# Recognition of a Putative DNA-Binding Protein by a Nanobody

The target is a putative DNA-binding protein, possibly a single domain of it.

Target sequence: MTTEELKYILLGLRNLTDENEIAEFKEAKSGYDFSKLGKYFSALSNEANLKGVPYAWLVFGIENKKHAIVGSQFRPKRKDLDSMKSEIANKTTNRITFIEIYELNEPEGRVVMFQIPSAPKGFPISFEGTITDETMKSFLL

Starting nanobody, numbered sequentially from its first residue: DVQLQASGGGSVQAGGSLRLSCVASQNISSILAMGWYRQVPGSQRERVALIAADEALYAGSVEGRFTISRDNAKNSIYLQMNNLKPEDSAVYYCRAINFGFYWGQGTQVTVSS

Folding the sequences together gives this model.
């Protein structure tokens, strides 16, 4: 996926008018708690499966109310972003992990886009033994 | 599961115009981005135009000649192709991006000198 295509996907995500069960925005300006990230991974993956779509999105560097780009310094080194795949796999059912982690440098700030695969048909995934869904997203705020 | 039906291809002389249409099976207001890609035999598909939230992106080779648009009421996107050149000859594909990636069947555009 090219940088230009990612910019237009991000524009579409930011223009979603309602809270979406398969897209989540976080500021994550200086960092983000790994356990919370993993719970969002599980919740989004399971919800994508329920809705019959192949992916969900978690996006860092976006404020939640107006979906404005505020920028994120979450794992600024590419190597540390790439290691997230194995770190999540080590704690999820069947080692399910990110399809890809994209960095996008916008004039307003850095955006990190996590592409999350749909959970396998008939097998909800857990993170650290906990199965989460869309209703858990408000608990994790 | 977005189904896409592309149409409007055909043969035209250089300098002519064509309008491609793509109808989606679901409400395109819920689709993150839509676009047109083209392919000549032996090459990869290349992006021609992309639209999201009424903002458009064009390949440099078509900027100023092609216009992408959307009509939410008709669940459709369009590609107005003006001042066509022989190098615009290709199979044109409609694409939808939401929480998956979906392709329509191609429509042939042939531009003769």
């Amino acid at each position: 996926m090219t940088t230009e295509e990612l910019k237009y996907i991000l524009l579409g995500l930011r223009n979603l008018t309602d809270e979406n069960e398969i897209a989540e925005f976080k500021e994550a300006k200086s960092g983000y708690d790994f356990s919370k990230l993993g719970k969002y991974f599980s919740a989004l993956s399971n919800e994508a499966n329920l809705k019959g779509v192949p992916y969900a999105w978690l996006v860092f560097g976006i404020e939640n109310k107006k979906h404005a780009i505020v920028g994120s310094q979450f794992r600024p080194k590419r190597k540390d972003l790439d290691s997230m795949k194995s770190e999540i796999a080590n704690k999820t059912t069947n080692r399910i992990t990110f399809i890809e982690i994209y960095e996008l440098n916008e004039p307003e700030g850095r955006v990190v886009m996590f592409q999350i695969p749909s959970a396998p048909k008939g097998f909800p995934i857990s993170f650290e033994g906990t199965i989460t869904d869309e209703t858990m997203k408000s608990f994790l705020l | 599961d977005v189904q896409l039906q592309a149409s409007g291809g055909g043969s035209v002389q250089a300098g002519g115009s064509l309008r491609l249409s793509c109808v989606a099976s679901q409400n395109i207001s819920s689709i993150l981005a839509m676009g047109w890609y083209r392919q000549v035999p032996g090459s990869q598909r290349e992006r021609v135009a992309l639209i999201a939230a009424d903002e458009a992106l064009y390949a440099g080779s078509v900027e100023g000649r092609f216009t992408i648009s959307r009509d939410n009421a008709k669940n459709s996107i369009y590609l107005q192709m003006n001042n066509l050149k022989p190098e615009d000859s290709a199979v044109y594909y409609c694409r939808a991006i939401n929480f998956g990636f979906y392709w329509g069947q191609g429509t042939q555009v042939t531009v003769s000198s």

Every structure and every effect on binding described here is computed from structure-based prediction; none has been measured.

## 1. Asn98→Ser

Predicted outcome for Asn98→Ser: a large gain of affinity. Residue 98 lies in the third binding loop, CDR3. The binder's Asn98 makes no steady contact with the target, whereas Ser98 forms a hydrogen bond from its backbone to the target's Tyr55. Elsewhere, the binder's Arg47 adds a salt bridge with the target's Glu5. The smaller serine side chain may let the loop settle closer to Tyr55, though this is an inference. Ser98 is carried forward in the working design.

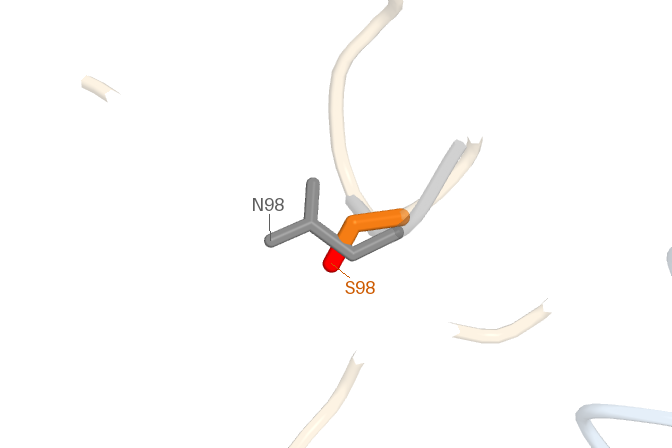
Close-up of Asn98→Ser, old side chain gray and new one orange; no target residue, blue in these views, is close enough to be drawn. The close-ups each come from a single predicted structure, whose polar contacts are dashed; only those that persist from model to model count as bonds in the text.

## 2. Ala52→Met

The interface with the target after Ala52→Met is plausibly far less stable. Ala52 belongs to CDR2, the second binding loop, and its small methyl group packs against Tyr8 and Leu11 on a target helix. With Met52 the prediction no longer settles on a dependable placement of the nanobody, so no new contacts can be described. Methionine is hydrophobic too, which suggests that its extra length, not its polarity, is the difficulty. The working design keeps Ala52.

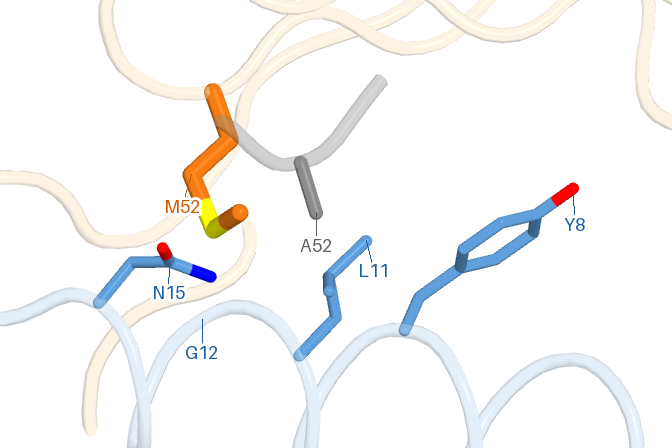
Close-up of Ala52→Met beside the target's Tyr8, Leu11, Gly12 and Asn15.

## 3. Ser29→Leu + Ser30→Asp + Phe101→Leu

When Ser29→Leu, Ser30→Asp and Phe101→Leu are applied together, binding to the target should strengthen, by a clear but not large margin. The first two positions are in CDR1, the third in CDR3. Leu29 gains only a glancing touch on the target's Leu16, which Asp30 grazes just as Ser30 did. Phe101 had packed on the target's Met1 and Tyr55; the smaller Leu101 merely skims both. Arg47 also loses its hydrogen bond to the target's Thr2. These contacts do not explain the predicted gain, and no single replacement can be credited with it. All three enter the working design.

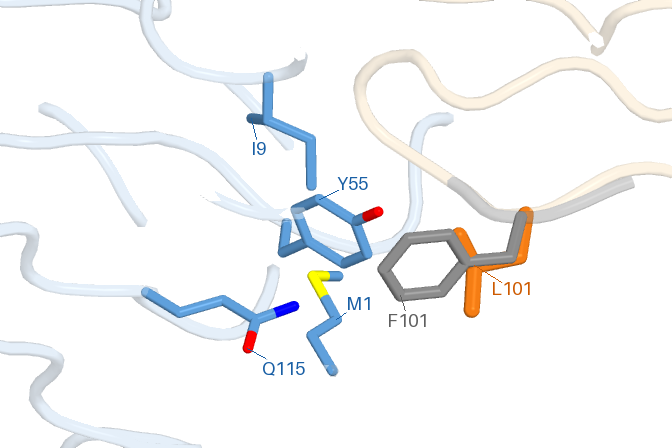
Close-up of Phe101→Leu beside the target's Met1, Ile9, Tyr55 and Gln115.

## 4. Gly100→Leu

Predicted outcome for Gly100→Leu: a large loss of affinity. Gly100, in CDR3, has no side chain and makes a backbone hydrogen bond to the target's Tyr55. Once leucine is there, the predicted placement of the nanobody becomes unreliable, and the fate of that hydrogen bond cannot be judged. A likely reason is bulk: leucine puts a branched side chain where there was none. Gly100 stays in the working design.

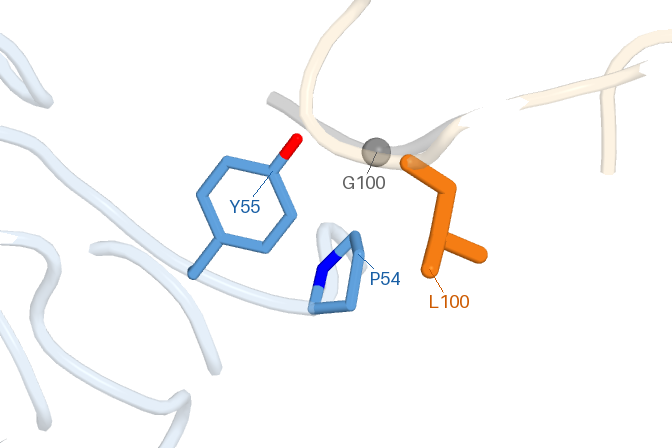
Close-up of Gly100→Leu beside the target's Pro54 and Tyr55.

## 5. Ser98→Thr

The interface with the target after Ser98→Thr is plausibly much less stable. The replacement tests the serine introduced by the first mutant. Ser98 makes a backbone hydrogen bond to the target's Tyr55; Thr98 loses it and only brushes Tyr55 and Trp57. Both side chains carry a hydroxyl group, so polarity hardly separates them. Threonine has an added methyl group, and that small increase in size may be enough to disturb the loop here. The working design retains Ser98.

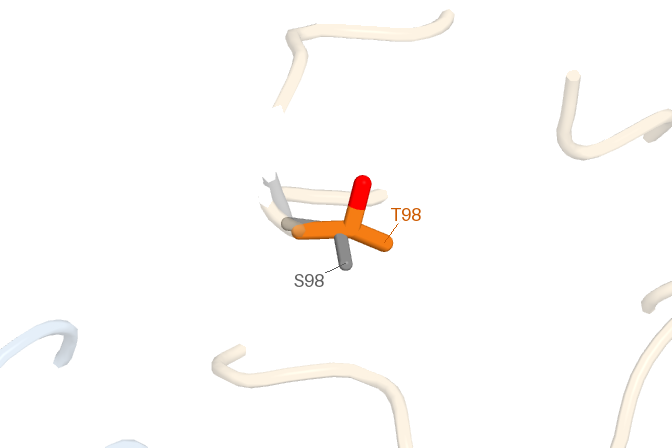
Close-up of Ser98→Thr, with no target residue close enough to be drawn.

## 6. Leu32→Ser + Leu50→Tyr + Arg95→Gln

When Leu32→Ser, Leu50→Tyr and Arg95→Gln are applied together, contact with the target should weaken greatly. Leu32, in CDR1, packs on the target's Gly12, Leu13 and Leu16; Ser32 keeps only Gly12. In CDR2, Leu50 packs on Glu5 and Tyr8, while Tyr50 keeps only Tyr8. At CDR3 position 95, arginine and glutamine alike just graze Glu5.

The nanobody also shifts on the target. Arg47 loses its salt bridge with Glu5, and Ala52 and Ala53 lose their packing on Leu11, while the backbone of Phe99 gains a hydrogen bond to Trp57. Lost hydrophobic contact probably contributes, but the three replacements cannot be separated. None is kept.

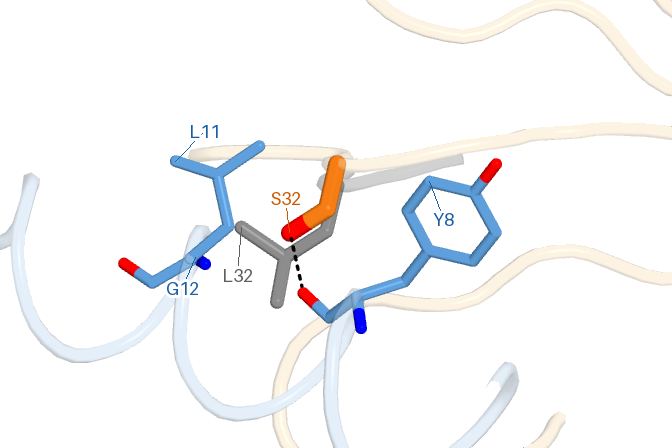
Close-up of Leu32→Ser beside the target's Tyr8, Leu11 and Gly12, with the old binder laid onto the new pose.

## 7. Ile51→Tyr

Predicted outcome for Ile51→Tyr: a loss of affinity, clear but not large. Residue 51 is in CDR2, at the margin of the interface, and isoleucine and tyrosine both barely reach the target's Tyr8. The changes appear elsewhere: Arg47 exchanges its salt bridge with Glu5 for a hydrogen bond to Thr2, and Ser98 loses its backbone hydrogen bond to Tyr55. The larger aromatic ring may disturb its neighbors without earning any contact of its own. Ile51 remains in the working design.

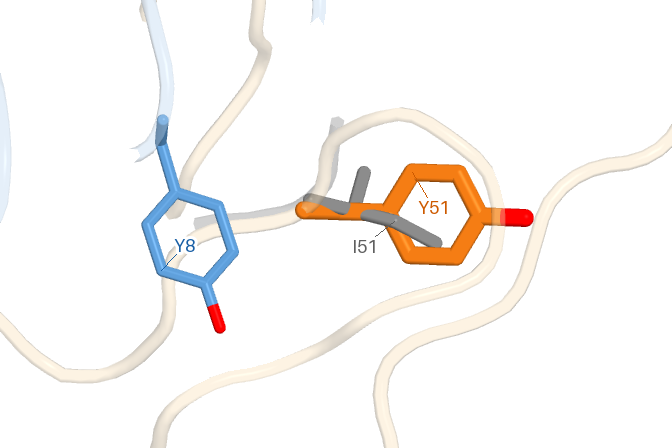
Close-up of Ile51→Tyr beside the target's Tyr8.

## 8. Gly100→Asp

The interface with the target after Gly100→Asp is plausibly far less stable. Gly100 makes its backbone hydrogen bond to the target's Tyr55; Asp100 instead packs on that same tyrosine. Around it, Leu32 loses Gly12, and Phe99 loses Leu13 and Ala23 while gaining Pro54. Ile97 gains packing on Glu5. Aspartate is smaller than the leucine tried here earlier, yet the prediction is again strongly unfavorable, which suggests that even a modest side chain is unwelcome. Glycine stays.

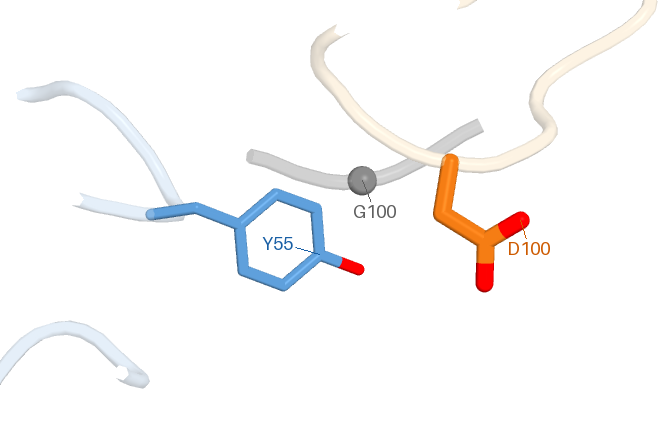
Close-up of Gly100→Asp beside the target's Tyr55, with the old binder laid onto the new pose.

## 9. Ala53→Leu + Ile97→Leu + Gly100→Arg

When Ala53→Leu, Ile97→Leu and Gly100→Arg are applied together, contact with the target should weaken greatly. In the working design, Ala53 of CDR2 packs on the target's Leu11, Ile97 of CDR3 packs on Ile9, and Gly100 gives its backbone hydrogen bond to Tyr55. The triple mutant has no trustworthy predicted placement, so what its new side chains touch is unknown. Arginine is long and charged, a poor substitute for glycine on size alone, but the share of each replacement remains unresolved. All three are set aside.

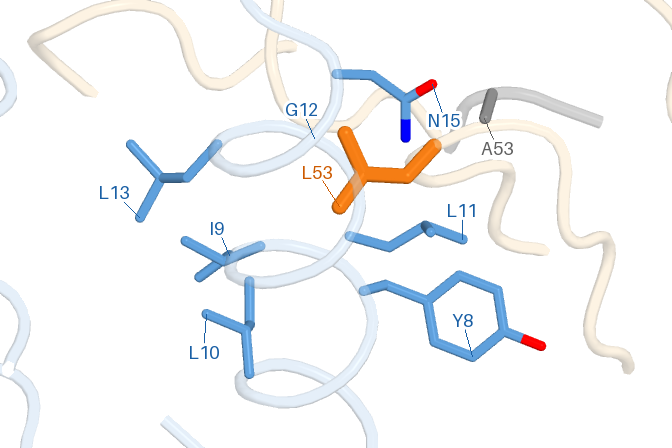
Close-up of Ala53→Leu beside the target's Tyr8, Ile9, Leu10, Leu11, Gly12, Leu13 and Asn15, with the mutant laid onto the earlier design's pose.

## 10. Ala52→Leu

Predicted outcome for Ala52→Leu: a large loss of affinity. Ala52 packs on the target's Tyr8 and Leu11, and leucine might seem a natural way to extend that hydrophobic contact. Instead, as with methionine, the modelled position of the nanobody is too uncertain to interpret. Two larger hydrophobic side chains have now fared equally badly, which fits a site with little spare room. The working design keeps Ala52.

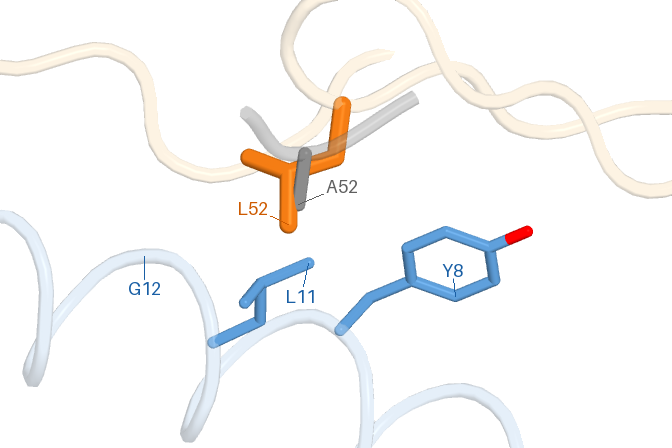
Close-up of Ala52→Leu beside the target's Tyr8, Leu11 and Gly12.

## 11. Ile97→Phe

The interface with the target after Ile97→Phe is plausibly more stable, by a clear but not large margin. Ile97, in CDR3, packs on the target's Ile9 alone. Phe97 keeps that contact and adds Met1 and Glu5, and nearby Leu50 gains packing on Glu4. There are costs: Arg47 loses its salt bridge with Glu5, and Ala53 loses its packing on Leu11. The broader aromatic side chain probably repays them by covering more of the target's surface. Phe97 joins the working design.

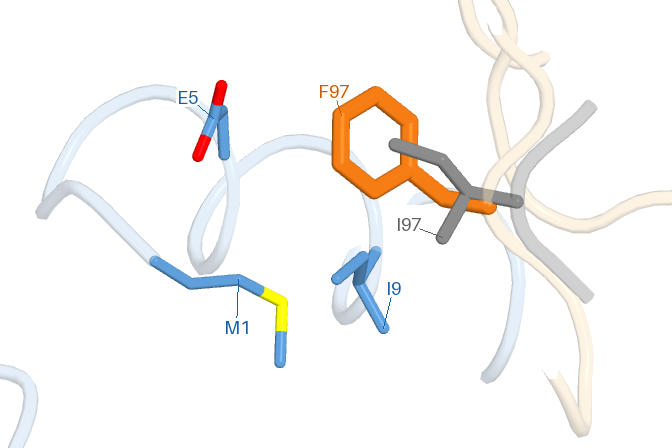
Close-up of Ile97→Phe beside the target's Met1, Glu5 and Ile9.

## 12. Phe99→Tyr

When Phe99→Tyr is applied, predicted binding to the target should persist essentially unchanged. Phe99, in CDR3, packs on the target's Leu13, Ile22, Ala23, Val53 and Trp57, and pairs backbone to backbone with Tyr55. Tyr99 keeps most of this, losing Leu13 but gaining a hydrogen bond to Asn20.

Other contacts change too. Leu29 now packs on Lys51 and Val53, and Asp30 on Leu16, while Ser98 loses its backbone hydrogen bond to Tyr55. These gains and losses may roughly cancel. With no predicted advantage, the replacement is not adopted, and Phe99 stays.

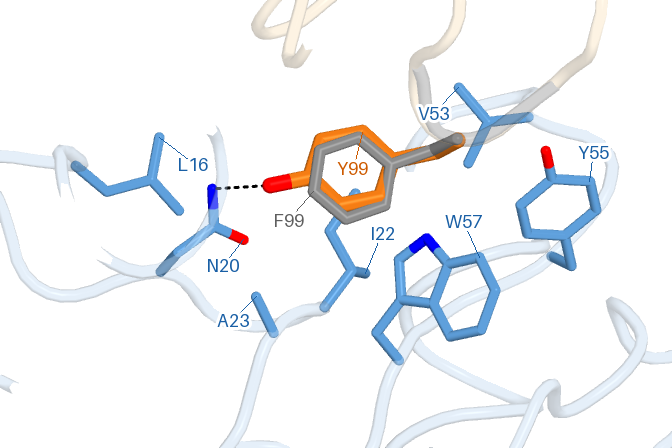
Close-up of Phe99→Tyr beside the target's Leu16, Asn20, Ile22, Ala23, Val53, Tyr55 and Trp57.

## 13. Ala33→Lys + Glu55→Tyr + Gly100→Arg

Predicted outcome for Ala33→Lys, Glu55→Tyr and Gly100→Arg together: a large loss of affinity. Ala33 of CDR1 packs on the target's Tyr8, Glu55 of CDR2 packs on Leu11, and Gly100 makes its backbone hydrogen bond to Tyr55. The mutant's placement cannot be predicted with confidence, so its contacts are left undescribed. Lysine at 33 brings length and charge to a spot held by a small hydrophobic residue, a plausible burden, but one that cannot be weighed apart from the other two. The working design is unchanged.

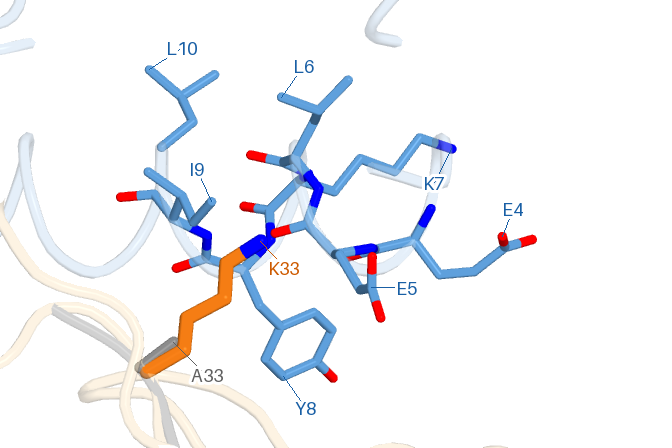
Close-up of Ala33→Lys beside the target's Glu4, Glu5, Leu6, Lys7, Tyr8, Ile9 and Leu10, with the mutant laid onto the earlier design's pose.

## 14. Gly100→Phe

The interface with the target after Gly100→Phe is plausibly much less stable. This is so even though the visible contacts look richer. Phe100 retains the backbone hydrogen bond to the target's Tyr55 and packs on Val53 and Pro54; Ser98 gains a backbone hydrogen bond to Trp57, and Leu101 packs on Met1. The one listed loss is Phe99's packing on Val53. The contacts alone therefore do not account for the prediction, though the added bulk may carry a cost they fail to show. Gly100 is retained.

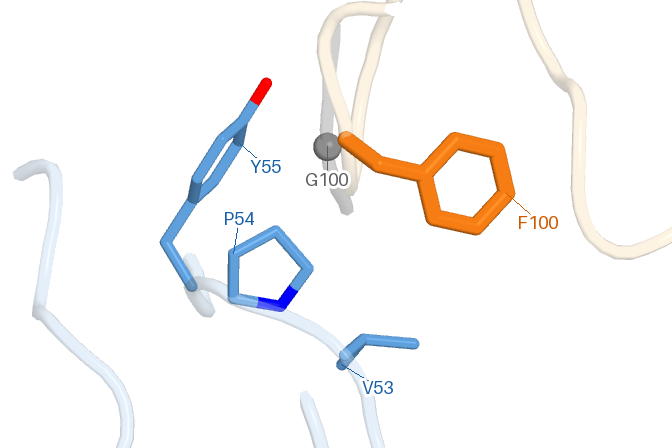
Close-up of Gly100→Phe beside the target's Val53, Pro54 and Tyr55.

## 15. Arg95→Tyr + Phe99→Leu + Gly100→Arg

When Arg95→Tyr, Phe99→Leu and Gly100→Arg are applied together, contact with the target should weaken greatly. All three lie in CDR3. Arg95 forms a salt bridge with the target's Glu5, Phe99 fills a hydrophobic patch from Leu13 to Trp57, and Gly100 hydrogen-bonds through its backbone to Tyr55. No reliable arrangement emerges for the mutant. Tyrosine cannot replace arginine's positive charge opposite Glu5, which may be part of the problem, but the effects remain entangled. None is carried forward.

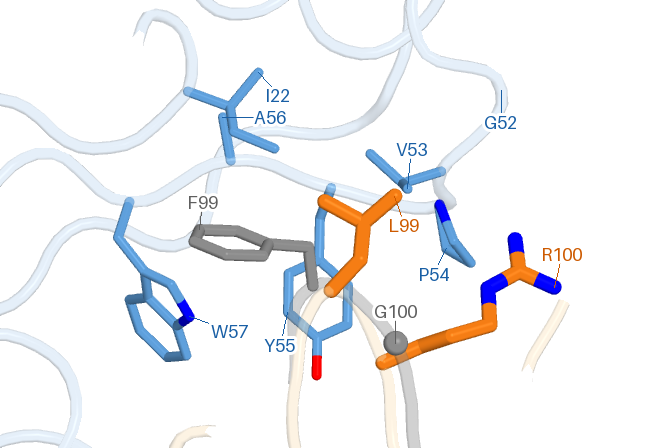
Close-up of Phe99→Leu and Gly100→Arg beside the target's Ile22, Gly52, Val53, Pro54, Tyr55, Ala56 and Trp57, with the mutant laid onto the earlier design's pose.

## 16. Leu32→Gly + Ile51→Arg + Ala52→Leu

Predicted outcome for Leu32→Gly, Ile51→Arg and Ala52→Leu together: a large loss of affinity. The nanobody adopts a different pose. Leu32 had packed on the target's Ile9, Gly12, Leu13 and Leu16; Gly32, without a side chain, only grazes Gly12, Asn15 and Leu16. Arg51 loses even the light touch that Ile51 had on Tyr8. Leu52 keeps Leu11 and gains Asn15 but gives up Tyr8. Less hydrophobic contact at position 32 probably contributes, without being separable from the rest. The working design stands.

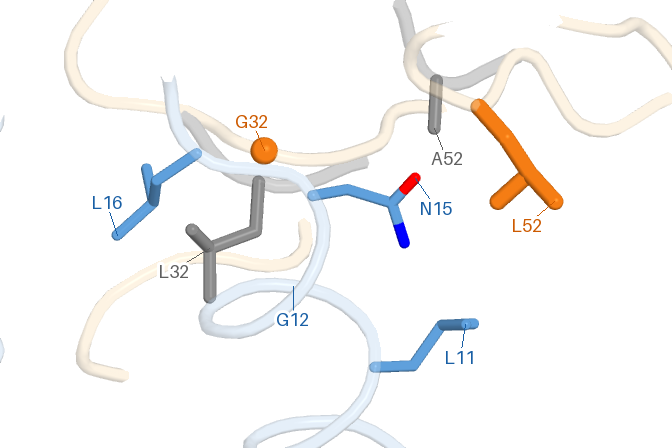
Close-up of Leu32→Gly and Ala52→Leu beside the target's Leu11, Gly12, Asn15 and Leu16, with the old binder laid onto the new pose.

## 17. Leu32→Trp

The interface with the target after Leu32→Trp is plausibly far less stable. Here position 32 is tested alone and with a larger side chain. Leu32 packs on the target's Ile9, Gly12, Leu13 and Leu16; with Trp32, the nanobody has no dependable predicted placement. Tryptophan is also largely hydrophobic, so its size is the likelier obstacle. Leu32 remains.

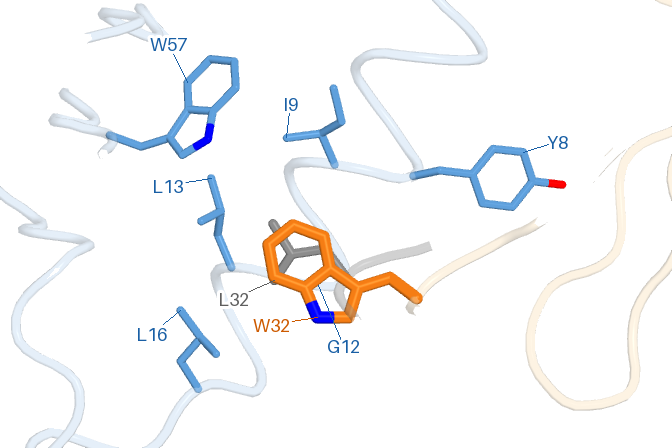
Close-up of Leu32→Trp beside the target's Tyr8, Ile9, Gly12, Leu13, Leu16 and Trp57.

## The final design

The overall best is the working design with five replacements: Ser29→Leu, Ser30→Asp, Ile97→Phe, Asn98→Ser and Phe101→Leu. Its predicted affinity is far better than that of the starting nanobody, and its modelled interface is confident.

Final nanobody sequence: DVQLQASGGGSVQAGGSLRLSCVASQNILDILAMGWYRQVPGSQRERVALIAADEALYAGSVEGRFTISRDNAKNSIYLQMNNLKPEDSAVYYCRAFSFGLYWGQGTQVTVSS

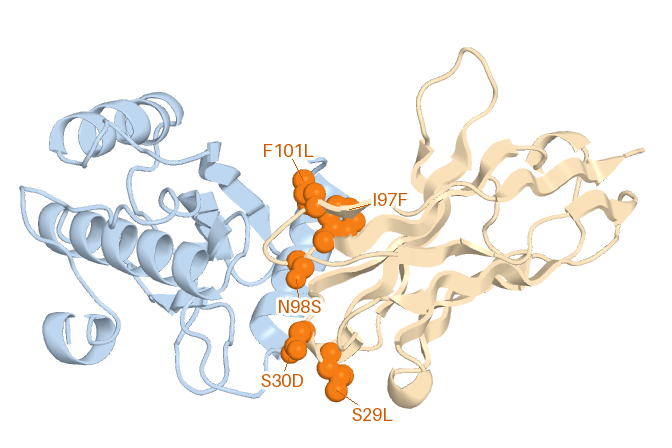
The whole final complex, target pale blue and binder pale orange, with the side chains that differ from the start shown as orange spheres.

## What this target wants from a binder

The predictions favor a close, mainly hydrophobic fit against the target's helical surface around Tyr8, Leu11 and Leu13 and its strand around Tyr55 and Trp57. Binder position 52 should stay small: alanine is preferred, and methionine and leucine each fail alone. Position 32 suits leucine. Tryptophan alone is strongly disfavored, while serine and glycine appear only in losing combinations, so the case against smaller residues is less certain.

In CDR3, position 97 rewards a broad aromatic side chain, with phenylalanine favored over isoleucine. Position 98 favors serine over both asparagine and threonine. Its backbone hydrogen bond to Tyr55 is not the whole explanation, because Phe99→Tyr loses that bond without a predicted penalty. Position 99 accepts phenylalanine or tyrosine. Position 100 should remain glycine: leucine, aspartate and phenylalanine each fail alone, and arginine fails in every combination tried.

The target's Glu4 and Glu5 offer partners for positive charge. In the final design, Arg47 pairs with Glu4 and Arg95 with Glu5. Keeping both is sensible, but Arg47 was never replaced and Arg95 was changed only alongside other residues. The gain from Leu29, Asp30 and Leu101 likewise belongs to the three together.

The broad caution is against adding bulk simply to gain contact. It is predicted to help at position 97, but to hurt at 52 and 100, even when, as with Phe100, the contacts appear to improve.